# Designing a minibinder against a bacterial SRPBCC family protein

Our target is a bacterial SRPBCC family protein: MKYSCNVEIEAPLKQVVALWKNEKHFAQWQDGFKSMEHLQGIPNTVGAKSRIKLNQGKREIVLIETILENNLPVEKSALYEHLHMSNTQTSRFEYIDDTHTRYISEVEYVKFNGFVPKLMSKLFPKLFKKQSQKWMNQFKVFAETSIK

We start from this minibinder: MDFDDLSLDEQIRALRELMEFFEFFADADEDGTFEFDDEDKEEYNEAFRLQVELFRKLYRRYGDENPELRELLADLIASLNERELEIFYEVFGQ

The two are predicted to dock like this:
Amino acid sequence: MKYSCNVEIEAPLKQVVALWKNEKHFAQWQDGFKSMEHLQGIPNTVGAKSRIKLNQGKREIVLIETILENNLPVEKSALYEHLHMSNTQTSRFEYIDDTHTRYISEVEYVKFNGFVPKLMSKLFPKLFKKQSQKWMNQFKVFAETSIK
Amino acid sequence: MDFDDLSLDEQIRALRELMEFFEFFADADEDGTFEFDDEDKEEYNEAFRLQVELFRKLYRRYGDENPELRELLADLIASLNERELEIFYEVFGQ
Repeated sequence: MKYSCNVEIEAPLKQVVALWKNEKHFAQWQDGFKSMEHLQGIPNTVGAKSRIKLNQGKREIVLIETILENNLPVEKSALYEHLHMSNTQTSRFEYIDDTHTRYISEVEYVKFNGFVPKLMSKLFPKLFKKQSQKWMNQFKVFAETSIK
Repeated sequence: MDFDDLSLDEQIRALRELMEFFEFFADADEDGTFEFDDEDKEEYNEAFRLQVELFRKLYRRYGDENPELRELLADLIASLNERELEIFYEVFGQ
């Protein structure tokens, strides 16, 4: 399963990326974000691993992030591994003009661990995309509010 | 389909996981996390029909002898809204 989302942000690219990459802000736009703990490697370099914890509904979700590529301010890619499934995500930032940035996310689910996650990925592909788009829209609001 | 290849314990665990996924989507709809259009509602209803079919299959085979499965079915029914109850009785009675 694979999808792409985008949003246009009324803010300069450098400032957008600075807010996006700052862990202190994750809770402002990522629903349920609890913590990010560096585990190994040089932070934000290829192969670096971090543990991310999120609350979603009644559950704590634990992810292991592995950096696949970091070419910010242009793009960053990571692998996210969860008990039930794993996905890659590439975040890209495109210059539109001095006050507008396009934020693009490309997500690919590469592994499903068990019957239920595999089934849900086939039955609800649009809802996975809608969740990703929601977080991107929330980042837009956060960034436009913070930079102005 | 991989469901029939699972052990009974694995099948019961799969049904619990399905209930949790549907509960997550219901909570997300209530708080506005998702905007369900007509196509999304159809996808949801089709997936819910499949959930009921899996419960029916397991209950018919093991329900008389498995208290955990009976309790799980009761928990499912207690969690359903009016639309889901309509689908449940339509499908489970087949």

Every structure and outcome we discuss is a computer's prediction, not a laboratory measurement.

## The binder's helices and their connecting loop

We begin with R56→K in the binder's second helix, where the arginine makes no lasting contact with the target. So here's the deal with this mutant: it is predicted to bind about the same. The lysine finds no partner either, so we have probably just exchanged positive side chains outside the interface. The starting design remains our incumbent, the best so far and the one we build on.

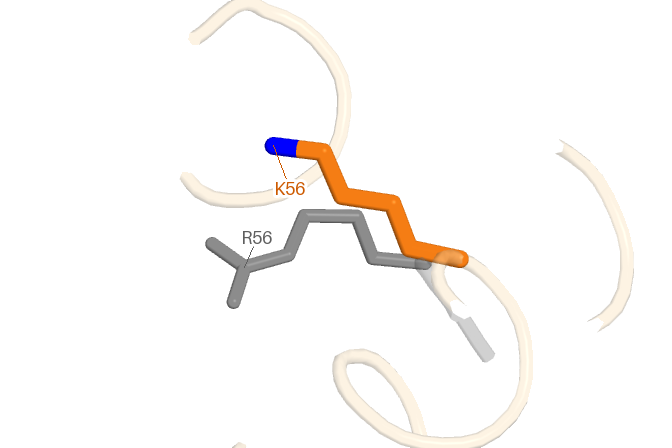
Binder mutation R56→K, with no target residue near enough to draw; close-ups show old side chains in gray, new ones in orange and target residues in blue. The close-ups each come from a single predicted structure, whose polar contacts are dashed; the text counts only contacts that most of the models share.

Now take T33→Q in the binder's loop, where threonine just grazes the target's Q131 and K134. Introduced into this binder, it has essentially no effect on predicted binding. The glutamine rests against target D31, hydrogen-bonds to Q56 and makes a backbone hydrogen bond with K134. Exposed polar contacts may simply replace bonds to water. We keep threonine.

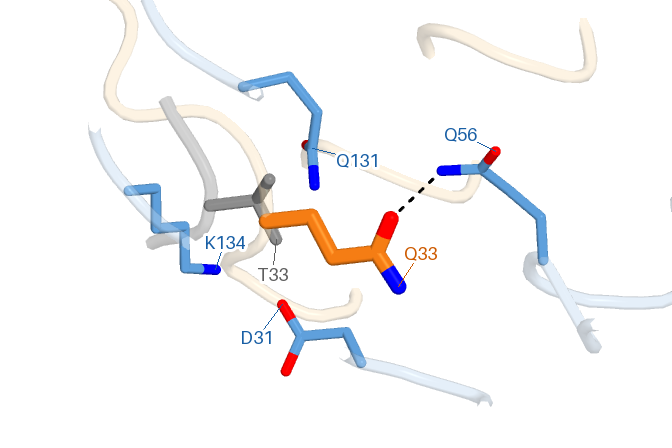
Binder mutation T33→Q beside target D31, Q56, Q131 and K134.

In the first helix, F21→Y changes a binder residue that lies against target V116 and M120. This mutant's modelled grip is no tighter or looser than before. Tyrosine keeps the same partners, suggesting that the ring does the work and the hydroxyl adds little. The incumbent stays.

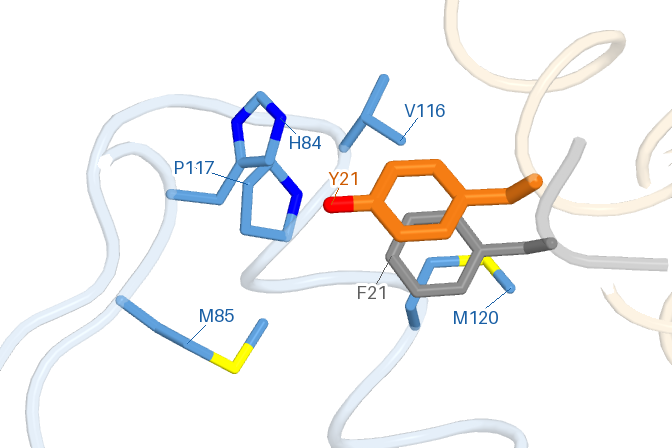
Binder mutation F21→Y among target H84, M85, V116, P117 and M120.

Next we combine F22→V, F25→M and L50→W. Binder F22 touches target F124, binder F25 touches F124 and L127, and binder L50 touches L119. With these mutations, the predicted association seems to deteriorate, and we drop them. There is no reliable pose to inspect. Losing aromatic surface or adding a bulky tryptophan could spoil the fit, but we cannot separate those effects.

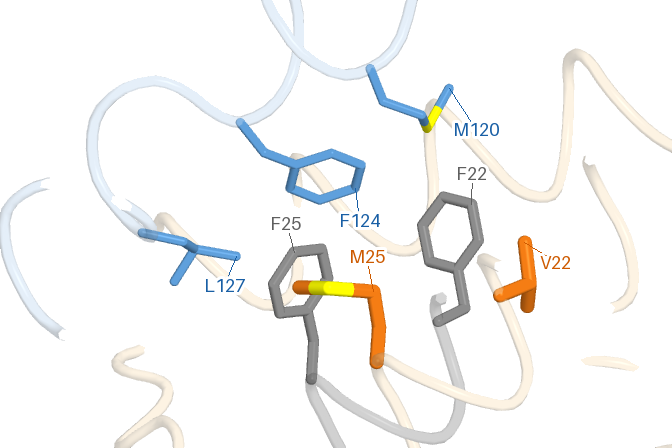
Binder mutations F25→M and F22→V near target M120, F124 and L127.

E39→D shortens an acid in the binder's second helix that forms a salt bridge with target K126. Here the story is that predicted binding is about the same. Hold that loosely: the mutant cannot be placed on the target with confidence, so we don't know whether the bridge survives. Glutamate stays.

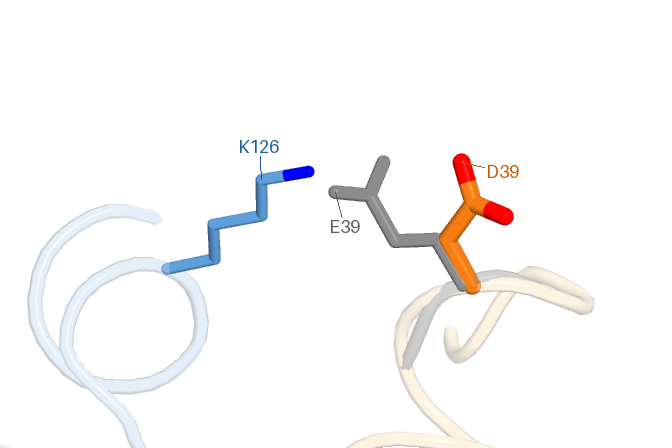
Binder mutation E39→D, laid onto the earlier design's pose, beside target K126.

Now consider F3→Y, F22→M and F34→Y. Binder F3 meets target F115, binder F22 meets F124, and binder F34 reaches from the loop to L127 and Q131. Introduced together, these mutations impair predicted binding, and we leave them behind. The pose is uncertain. New hydroxyls may sit poorly against greasy partners, but no single mutation can take the blame.

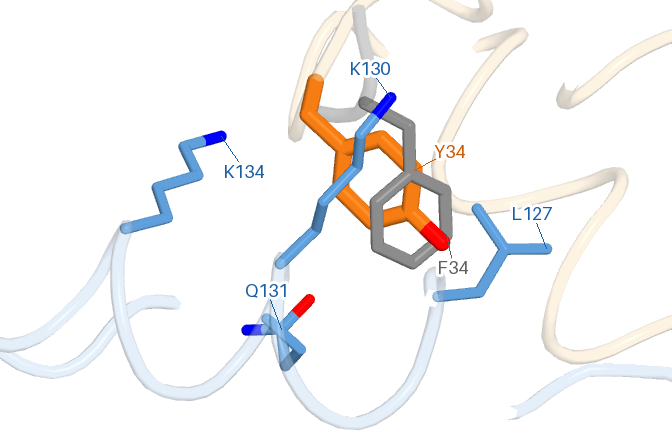
Binder mutation F34→Y with target L127, K130, Q131 and K134.

## The first helix and the target's Q56 to R59 stretch

F24→W enlarges a ring on the binder's first helix that only brushes target Q56. This mutant's computed grip is tighter than before. Tryptophan lies against both Q56 and L127 of the target, and binder E43 gains contact with target F124, although binder F25 loses F124 and L127. The larger ring plausibly spans a gap that phenylalanine leaves open. This is our new incumbent.

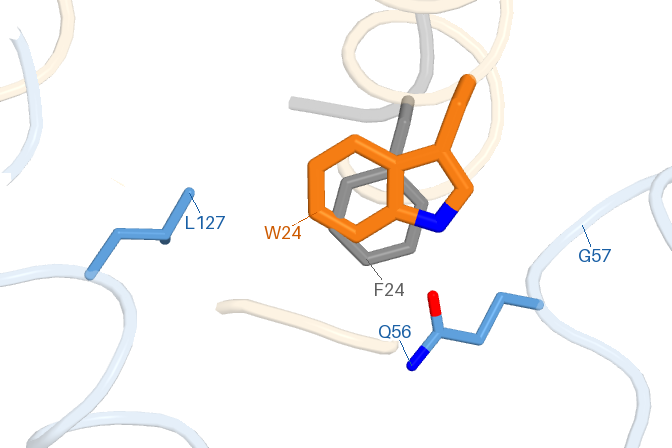
Binder mutation F24→W beside target Q56, G57 and L127.

Back at binder position 21, we try F21→E. In the incumbent, this ring rests on target M120 and F124. With glutamate, the predicted association seems to improve. E21 still touches M120 and forms a salt bridge with target R59, while binder F25 settles onto M120 and F124. The position appears to straddle a boundary, with glutamate's carbon stem suiting the greasy side and its charge suiting the arginine. We carry E21 forward.

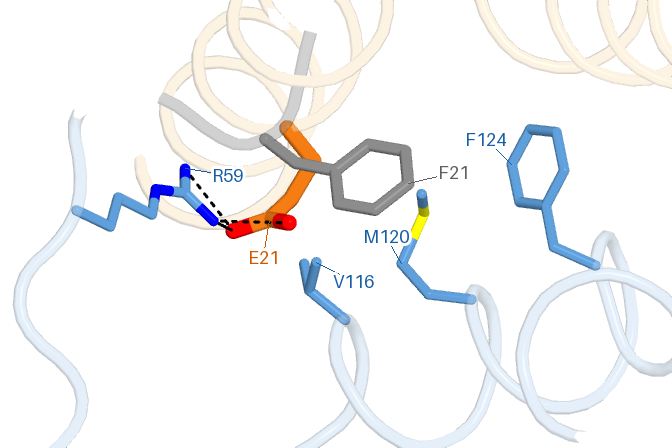
Binder mutation F21→E with target R59, V116, M120 and F124.

Along the same helix come L18→F, W24→E and F25→L. Binder L18 touches target V116 and L119. Binder W24 lies against Q56 and R59 and hydrogen-bonds to the Q56 backbone, while binder F25 covers M120, F124 and L127. Here's the deal this time: the mutant is predicted to bind far worse, with no trustworthy pose. Losing the tryptophan is a natural suspect, though crowding at position 18 could also matter. The incumbent stands.

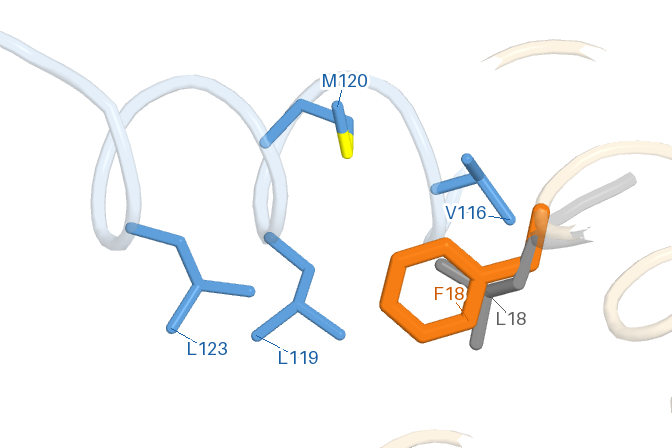
Binder mutation L18→F among target V116, L119, M120 and L123.

Now we make L6→M, A28→L and F34→I. In the binder's loops, L6 touches target F115 and F34 touches target Q131; A28, on its first helix, has no steady partner. Together, these mutations greatly improve predicted binding. Binder M6 keeps F115, L28 reaches target Q56, and I34 meets target K130 as well as Q131. Leucine may fill space that alanine cannot reach, but the credit belongs to the set, which becomes the incumbent.

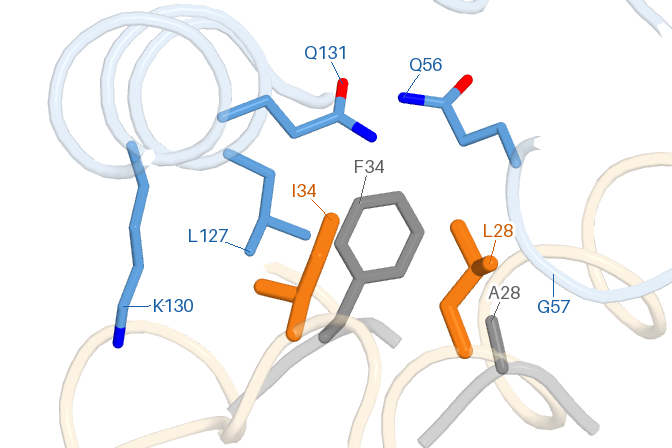
Binder mutations F34→I and A28→L with target Q56, G57, L127, K130 and Q131.

## Along the target's helical face

E17→Q removes a charge from the binder's first helix, where it leans on target V116. The mutant's predicted grip is much as before. Glutamine keeps that contact, which probably depends on the side chain's shape more than its charge. We stay with E17.

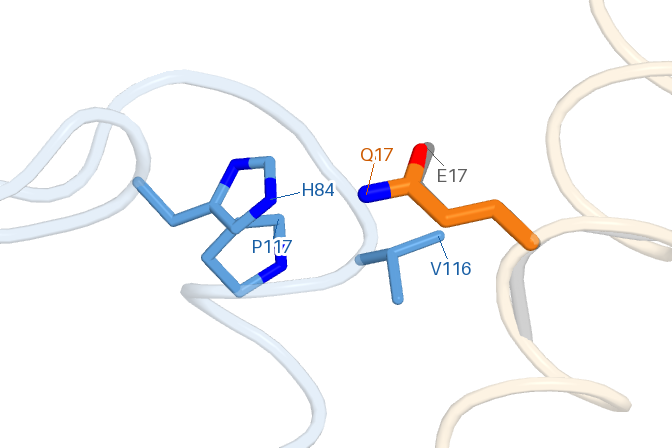
Binder mutation E17→Q near target H84, V116 and P117.

E21→V replaces the binder glutamate that pairs with target R59 and touches M120. With valine, the modelled association seems to deteriorate sharply. Valine still touches M120, but the salt bridge is gone, and binder F22 loses target M120 and F124. Since phenylalanine also does worse than glutamate here, greasy contact alone seems a poor substitute for the charge pair. We keep E21.

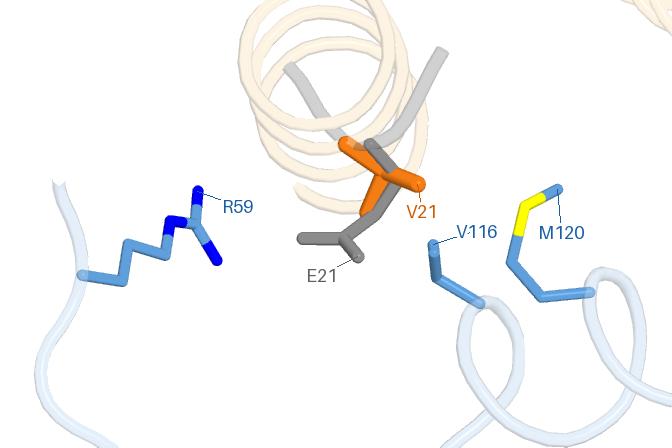
Binder mutation E21→V beside target R59, V116 and M120.

Next are L18→K, D31→R and L50→F. Binder L18 nestles among target V116, L119 and M120, the binder's own D31 skims target G57, and binder L50 touches L123. The verdict on this mutant is that it is expected to bind far worse, so we discard it. No dependable pose emerges. Putting lysine's charge into a hydrophobic patch is a plausible cause, though the other mutations may contribute.

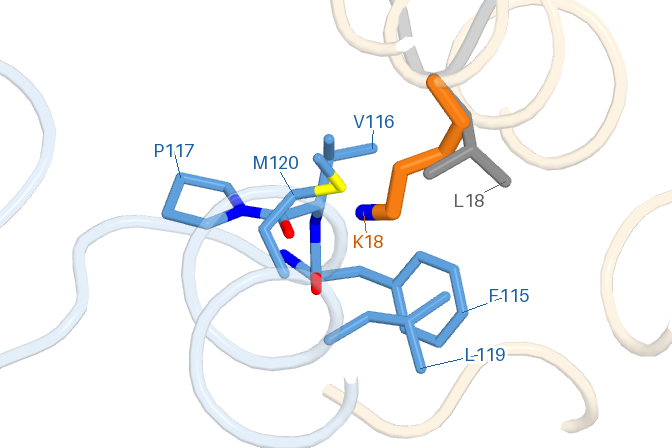
Binder mutation L18→K, laid onto the earlier design's pose, with target F115, V116, P117, L119 and M120.

Now take F22→M, F25→L and E43→D. Both binder rings touch target M120 and F124, with F22 also reaching L123 and F25 reaching L127. Binder E43, on the second helix, contacts target F124 and K126 and hydrogen-bonds to the backbone of K126 and L127. Introduced into the incumbent, these mutations improve predicted binding, and we adopt them all.

Binder L25 keeps its predecessor's partners, M22 and D43 touch target F124, and binder E39 regains a salt bridge with target K126. Smaller side chains may let the surfaces settle together, though the contacts don't clearly explain the gain. Notice that F22→M and F25→L each appear in an earlier losing mutant: a combination's fate does not settle the worth of its parts.

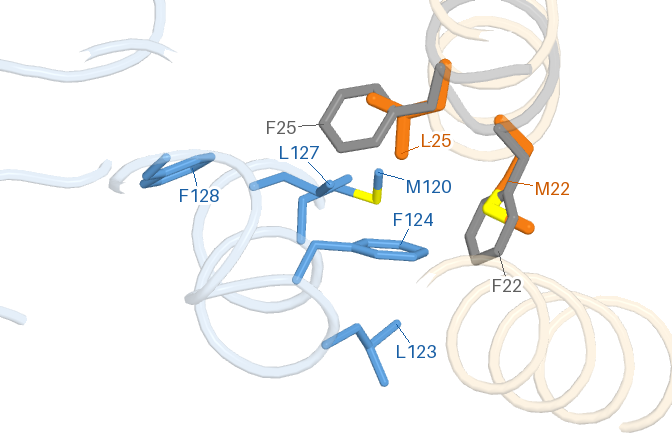
Binder mutations F25→L and F22→M with target M120, L123, F124, L127 and F128.

We turn to L25→Q, T33→F and A47→L. Binder L25 covers target M120, F124 and L127, binder T33 makes a backbone hydrogen bond with K134, and binder A47 sits against F124. This mutant's predicted grip is far looser than before. Q25 retains only M120. F33 keeps the backbone bond and adds target D31 and Q56, while L47 trades F124 for target L119, M120 and L123. Binder M22 loses F124 too. Polarity at 25 and bulk at 47 may disturb the packing around that ring, though neither is tested alone. The incumbent holds.

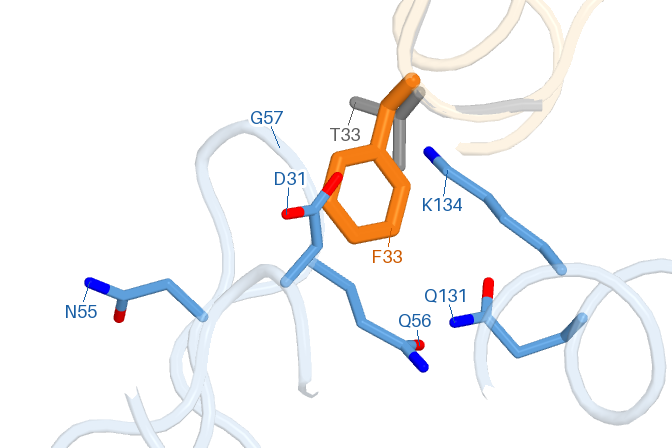
Binder mutation T33→F with target D31, N55, Q56, G57, Q131 and K134.

## The whole interface

Our best design carries L6→M, F21→E, F22→M, F24→W, F25→L, A28→L, F34→I and E43→D, and it is predicted to bind far better than the start, with a confidently modelled interface.

Here is its sequence: MDFDDMSLDEQIRALRELMEEMEWLADLDEDGTIEFDDEDKEDYNEAFRLQVELFRKLYRRYGDENPELRELLADLIASLNERELEIFYEVFGQ

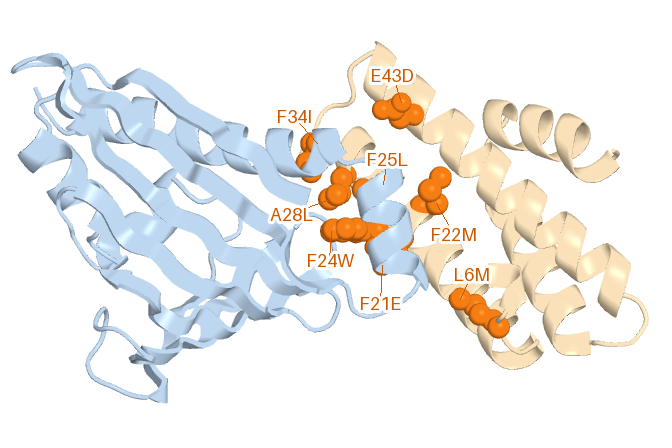
The final complex, with the target in pale blue, the binder in pale orange and side chains that differ from the start as orange spheres.

So what does this target want? The predictions favor hydrophobic cover for its face from F115 to L127, supplied by binder F3, M6, L18, M22, L25, F36, Y44, A47 and L50. Positions 22 and 25 need not be aromatic. Toward the target's Q56 and R59, they favor tryptophan at binder position 24 and glutamate at 21, each supported by a single mutation. Leucine at 28 and isoleucine at 34 are supported only as part of a set. Around the rim, the modelled binder offers acids: D27 to target K58, E39 to K126, and D37 and D40 to K130.

The clearest thing to avoid is trading binder E21 for a hydrophobic residue. More tentatively, since these mutations come in groups, the predictions argue against charge at 18 or 24, a polar side chain at 25, and extra bulk at 47 or 50.